Engineer: The target is FliT, the flagella biosynthesis chaperone for FliD, from Shewanella.

Target sequence: MHHSQINTQNVVSTLDSLNEQMNEIIRQVTTLSIDNENIDFLVLKLQEFVGQRQLLLEALVADEQFVDRDYLQLQFSLTQACTEKANVFLLDRQALLHAGSNSQRHINVYKSIDANR

Starting minibinder: MKIKLKKLDRNTPGPEAFFNIKLGGLDANTPVAKLVLAYDDAVKNYDENIEKVEKLAEEIKSIDINDVSDEDALILDYGKFLVRIVEKIERLS

Computed backbone of the complex, before any changes:
């Protein structure tokens, strides 16, 4: 059916945009200080983008007209790479938090301090 | 400094649940979680693991999502997706 190819280009474009946004989030969380108040929000956004990305991949998998094996392999490999980078980040933060565990705890109450920025 | 993770339920998409396993938010030691993690690992080297991948895929397909806990149902849903995408890639090769 000719119409699924048009929707496929929109799905591919959206996947590429999501990949860029996920890579930017990973860059930000790796450069921010360990006590930065935005990290919890960025991790939440990353989780949401992973979910959105997987729904689009399911659509390509279910689409009998989509036959680009190399693209599916690329996107599958990118998913695995992204989740591994996130896991490394989490393990690094757990190690840093353990080293400083007696000094400070972060609870999501920081927005009252940042109101004038 | 704890990373806050989204609370999960049966309405959460499976990829978000599997991502939470990687972030330490879900129990990775249940039989379902171990099965899906083993499949995910085996497909990284598919050509070296063909028989293992095929065996694990059949195990994942055989589990009724209604017979597992809410958390395992999310993980299983992602595992079934992994099986579908891998099998499509192989059909197209």
């Amino acid at each position: 059916m000719h119409h699924s190819q048009i929707n496929t280009q929109n799905v591919v474009s959206t996947l590429d945009s999501l990949n860029e946004q996920m890579n930017e989030i990973i860059r930000q969380v790796t450069t921010l200080s360990i006590d930065n108040e935005n990290i919890d929000f960025l991790v939440l956004k990353l989780q949401e983008f992973v979910g959105q990305r997987q729904l689009l991949l399911e659509a390509l998998v279910a689409d009998e007209q989509f036959v680009d094996r190399d693209y599916l392999q690329l996107q599958f490999s990118l998913t695995q790479a992204c989740t591994e980078k996130a896991n490394v980040f989490l393990l690094d933060r757990q190690a840093l938090l353990h080293a400083g565990s007696n000094s400070q705890r972060h609870i999501n109450v920081y927005k009252s301090i940042d109101a004038n920025r | 400094m704890k990373i806050k993770l989204k609370k999960l339920d049966r309405n959460t998409p499976g990829p978000e649940a599997f991502f939470n396993i990687k972030l330490g938010g879900l129990d990775a030691n249940t039989p379902v979680a171990k099965l899906v993690l083993a499949y995910d690992d085996a497909v990284k080297n598919y050509d070296e693991n063909i028989e293992k991948v095929e065996k694990l895929a059949e195990e994942i397909k055989s589990i009724d999502i209604n017979d597992v806990s809410d958390e395992d149902a999310l993980i299983l849903d992602y595992g079934k997706f992994l099986v579908r995408i891998v099998e499509k890639i192989e059909r197209l090769s």

Analyst: Nothing here is measured: the structures and all effects on binding are computed predictions.

Engineer: What happens with Lys2Arg/Lys88Met in the binder?

Analyst: That candidate is predicted to bind much more weakly than the start. Binder Lys2, in a loop, has no lasting target contact, whereas Lys88, in helix 4, hydrogen-bonds to the backbone of target Leu60, Val61, Asp63 and Phe66. Methionine cannot supply those bonds, making it the likelier cause, but the swaps come together and the new complex has no reliable placement to inspect.

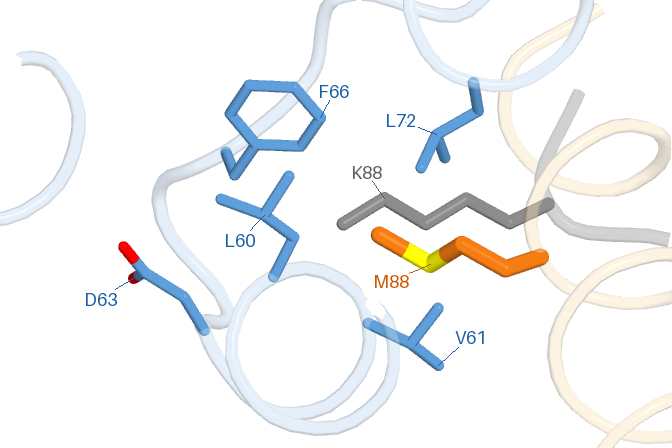
Lys88Met near target Leu60, Val61, Asp63 and Phe66, with the old side chain gray, the new one orange and target residues blue. In every panel, a dashed line is a polar contact in that particular model; a bond that most other predictions lack is treated as absent in the text.

Engineer: And Leu82Tyr/Leu92Asn, both in helix 4?

Analyst: Predicted binding is far weaker, and the binder moves on the target. Tyr82 meets target Phe76 as leucine does, while Asn92 keeps target Arg69 but loses Val67. Either the bulky ring or the small polar amide may fit poorly where leucine sits.

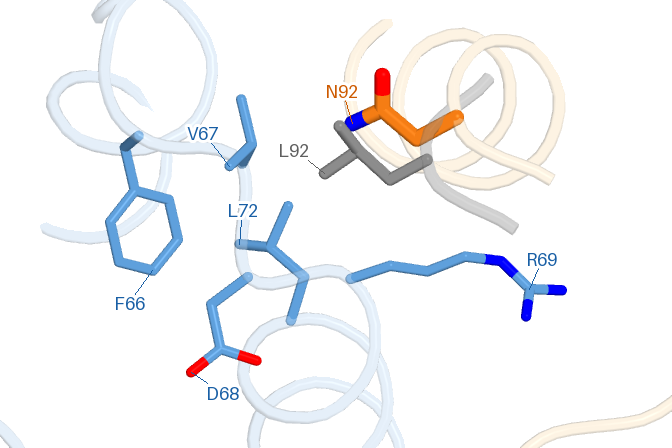
Leu92Asn beside target Val67 and Arg69.

Engineer: What about Lys88Leu alone?

Analyst: It is predicted to bind much more weakly. Leucine retains lysine's nonpolar contacts with target Val61 and Leu72, but not its hydrogen bonds. A target helix ends here, and lysine's positive tip probably caps the exposed backbone carbonyls. Binder Arg84 also loses its salt bridge to target Glu58, and binder Asp77 approaches that like charge.

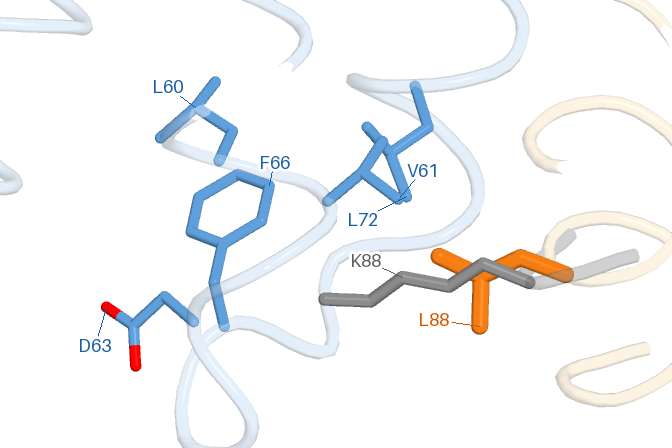
Lys88Leu with target Leu60, Val61, Asp63, Phe66 and Leu72.

Engineer: How does Met1Ile/Leu92Gln fare?

Analyst: This pair is expected to bind more weakly. Ile1, at the binder's previously unengaged tip, only grazes target Gln94 and His98. Gln92 keeps leucine's neighbours, target Val67 and Arg69, though a polar amide may suit them less. The Arg84 salt bridge goes again, so the cause is uncertain.

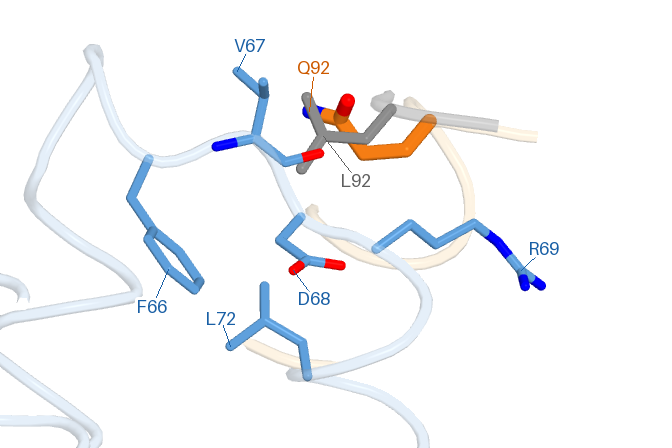
Leu92Gln next to target Val67 and Arg69.

Engineer: What does Lys4Arg/Lys88Ala do?

Analyst: It weakens predicted binding, so the start remains the current lead. The binder settles differently, and loop residue Arg4 brushes target Leu44 where lysine makes no steady contact. Ala88 keeps target Val61 but loses Leu72 and the backbone bonds, a plausible cost. The contacts don't explain why the drop is smaller than with leucine.

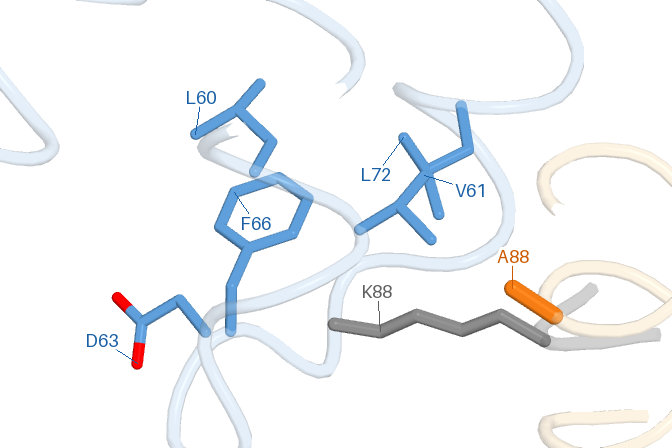
Lys88Ala near target Leu60, Val61, Asp63, Phe66 and Leu72.

Engineer: And Ile3Leu/Ile85Leu?

Analyst: This candidate is predicted to bind more tightly and becomes the current lead. In the binder's opening loop, position 3 goes from grazing target Leu90 to resting against Arg93. In helix 4, Leu85 adds target Leu72 to isoleucine's partners, Val61 and Phe76. Branching farther from the backbone may fill this hydrophobic patch better, though neither swap can take sole credit. The gain comes despite losing the Arg84 salt bridge and binder Asp40's hydrogen bond to target Gln80.

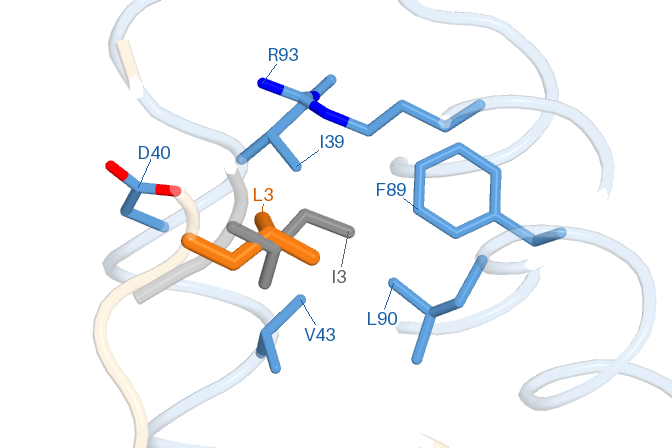
Ile3Leu among target Val43, Leu90 and Arg93.

Engineer: What does Lys88Leu do on this new background?

Analyst: The prediction is much weaker binding than the current lead. Target Val61 and Leu72 stay in contact while the backbone hydrogen bonds vanish. The Arg84 salt bridge is already absent from the current lead, which points more firmly to lysine's own bonds as the important loss.

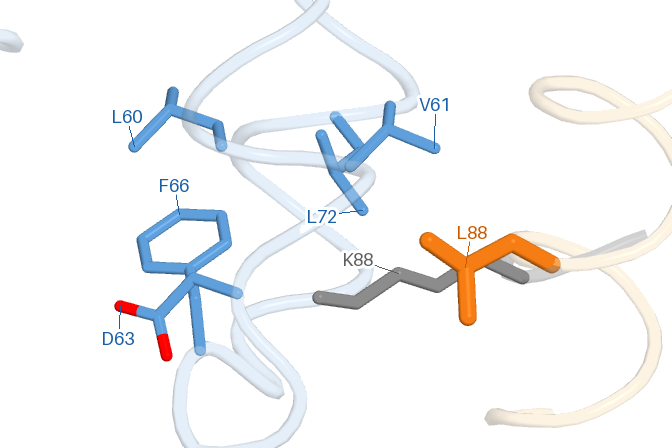
Lys88Leu beside target Leu60, Val61, Asp63, Phe66 and Leu72.

Engineer: How about Leu85Arg?

Analyst: It is expected to bind far more weakly. Arginine keeps target Phe76 but loses Val61 and Leu72. The binder repositions, and its Val43 and Leu82 come away from Phe76. A charged group is probably too costly to bury in this hydrophobic patch.

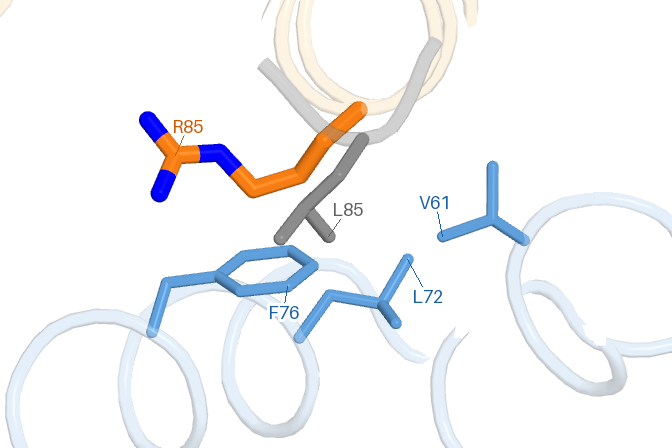
Leu85Arg with target Val61, Leu72 and Phe76.

Engineer: And Lys22Glu/Glu90Ala?

Analyst: Together they are predicted to bind more weakly. Binder Lys22, in helix 1, lies against target Thr83 and Asn87; with the binder displaced, Glu22 merely brushes target Tyr110. Ala90, in helix 4, gives up glutamate's faint contact with target Arg69. Reversing the charge at 22 or removing it at 90 could be responsible.

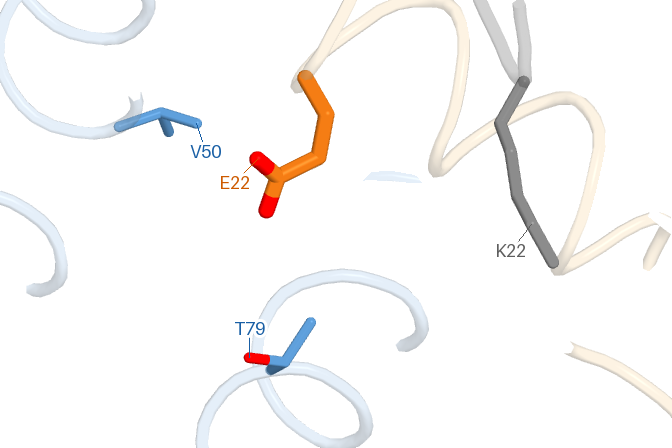
Lys22Glu near target Val50 and Thr79, with the old binder laid onto the new pose.

Engineer: What comes of Lys88Asp?

Analyst: Binding is modelled as much weaker. Aspartate touches target Val61 but loses Leu72 and the backbone hydrogen bonds. Short and negative, it is poorly suited to capping carbonyls. A new salt bridge between binder Glu90 and target Arg69 does not compensate.

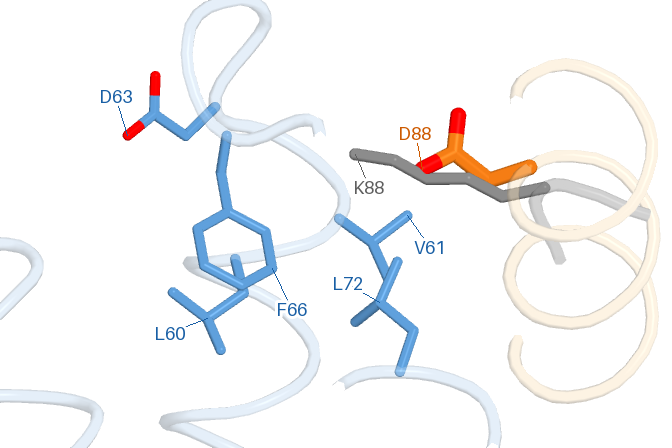
Lys88Asp near target Leu60, Val61, Asp63, Phe66 and Leu72.

Engineer: And Pro15Ala, near the start of helix 1?

Analyst: It is predicted to bind more tightly and takes over as the current lead. Proline touches target Gln54; alanine keeps that, adds target Val50 and hydrogen-bonds to Gln54 through its backbone. Binder Gly14 and Glu16 gain backbone bonds to target Gln54 and Gln47, respectively. Removing the ring frees a backbone NH and may let the helix nestle closer. Some contacts lapse elsewhere, including binder Leu3's with target Arg93.

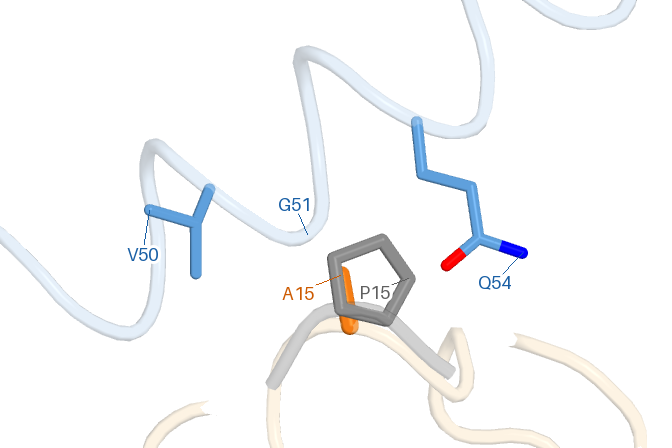
Pro15Ala beside target Val50, Gly51 and Gln54.

Engineer: Where does Leu23Ile/Leu92Pro leave things?

Analyst: Predicted binding is about the same, so the current lead stays. In helix 1, Ile23 keeps target Leu90 and trades Ala86 for Asn87. Pro92 keeps target Arg69 but loses Val67, suggesting that contact is dispensable. Both residues remain nonpolar, and proline may do little harm so near the end of helix 4.

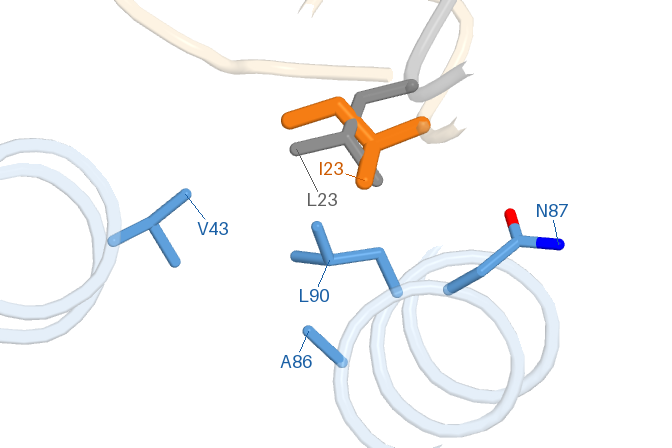
Leu23Ile among target Val43, Ala86, Asn87 and Leu90.

Engineer: What about Leu3Lys/Ser62Lys?

Analyst: The pair is expected to bind about as tightly as the current lead. Binder Leu3 now rests against target Val43 and Leu90, and lysine abandons both. Position 62, in helix 3, stays off the target either way. The loop's hydrophobic contact apparently contributes little.

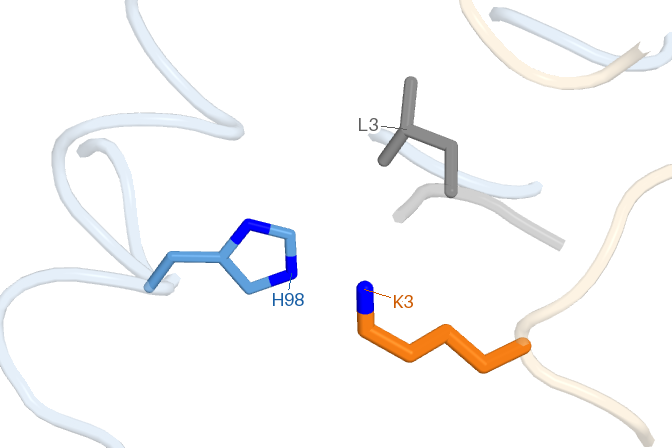
Leu3Lys and target His98, with the old binder laid onto the new pose.

Engineer: And Leu3Phe/Lys6Ala in that loop?

Analyst: There is no real change in predicted binding. Phe3 keeps target Val43 and Leu90 and adds Ile39, Asp40 and Arg93, yet the broader contact brings no gain. Ala6 preserves lysine's hydrogen bond to target Gln47, which uses the binder's backbone and needs no long side chain.

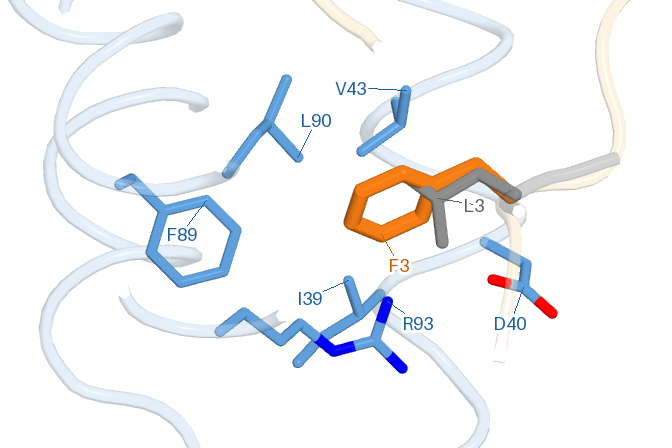
Leu3Phe among target Ile39, Asp40, Val43, Leu90 and Arg93.

Engineer: How does Leu82Ala compare?

Analyst: It is predicted to bind about equally well. Alanine no longer reaches target Phe76, but binder Val43, Leu85 and Val86 still cover that ring, which may make leucine redundant.

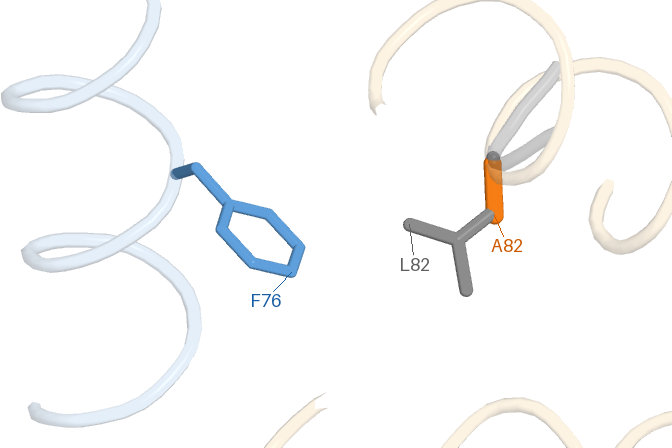
Leu82Ala next to target Phe76.

Engineer: And Met1Leu/Leu3Arg?

Analyst: Expected binding is essentially unchanged, and the swaps are not kept. Leu1 loses methionine's light contact with target Arg93 and Gln94. Arg3 leaves target Val43 and Leu90 and only skims Asp40. The tolerance at position 3 suggests that Ile85Leu supplies the earlier paired gain, though no candidate isolates it.

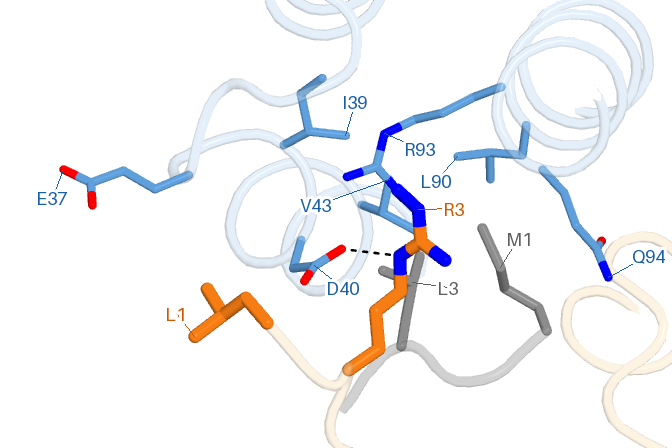
Leu3Arg and Met1Leu near target Asp40, Val43, Leu90, Arg93 and Gln94.

Engineer: What happens with Leu23Lys/Phe81Ile?

Analyst: That candidate is predicted to bind much more weakly. Lys23 loses leucine's contacts with target Ala86 and Leu90. In helix 4, Ile81 keeps target Gln54 and Glu58 but loses the Leu57 contact made by phenylalanine. The binder also moves. Charge at a nonpolar site and the loss of a broad ring are both plausible causes.

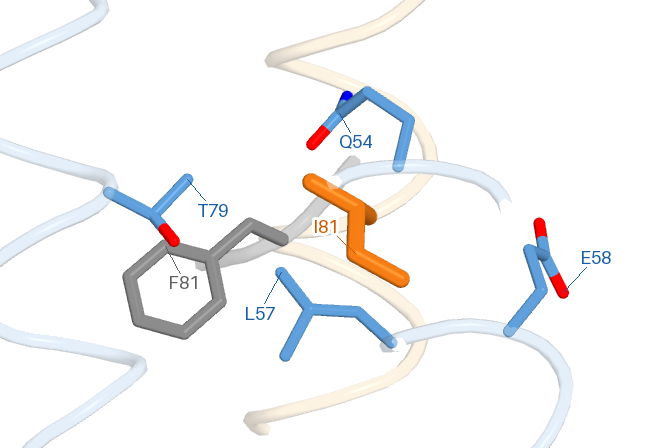
Phe81Ile near target Gln54, Leu57 and Glu58, with the old binder laid onto the new pose.

Engineer: Which design comes out best overall?

Analyst: The one carrying Ile3Leu/Pro15Ala/Ile85Leu. It is predicted to bind much more tightly than the start, with a confidently modelled interface.

Final sequence: MKLKLKKLDRNTPGAEAFFNIKLGGLDANTPVAKLVLAYDDAVKNYDENIEKVEKLAEEIKSIDINDVSDEDALILDYGKFLVRLVEKIERLS

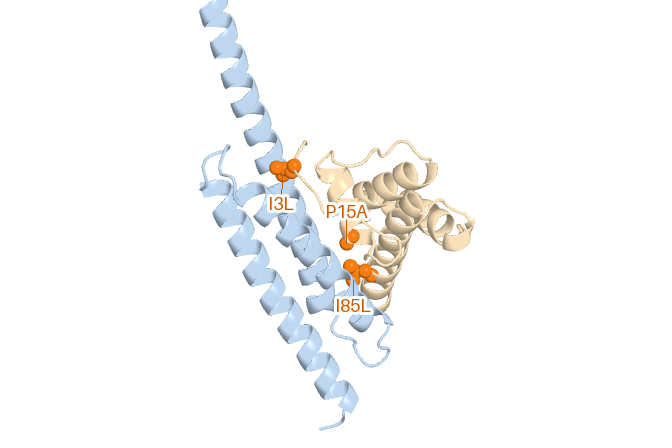
The whole final complex, with the target pale blue, the binder pale orange and side chains that differ from the start as orange spheres.

Engineer: What does this target want from a binder?

Analyst: The predictions favor an interface carried by binder helices 1 and 4. In helix 4, they favor Lys88 bonding to the target backbone at Leu60, Val61, Asp63 and Phe66, and a hydrophobic residue such as Leu85 against target Val61, Leu72 and Phe76. In helix 1, they favor alanine over proline at 15, with the nearby binder backbone bonding to target Gln54 and Gln47.

Paired swaps suggest, less certainly, keeping Lys22, an aromatic residue at 81 by target Leu57, and nonpolar residues at 23 by target Leu90 and at 92 by target Arg69. Binder position 3 tolerates varied side chains, and 82 can shrink to alanine.

The predictions argue most clearly against replacing Lys88 or putting arginine's charge at 85. Extra contacts in the opening loop bring no expected benefit on their own.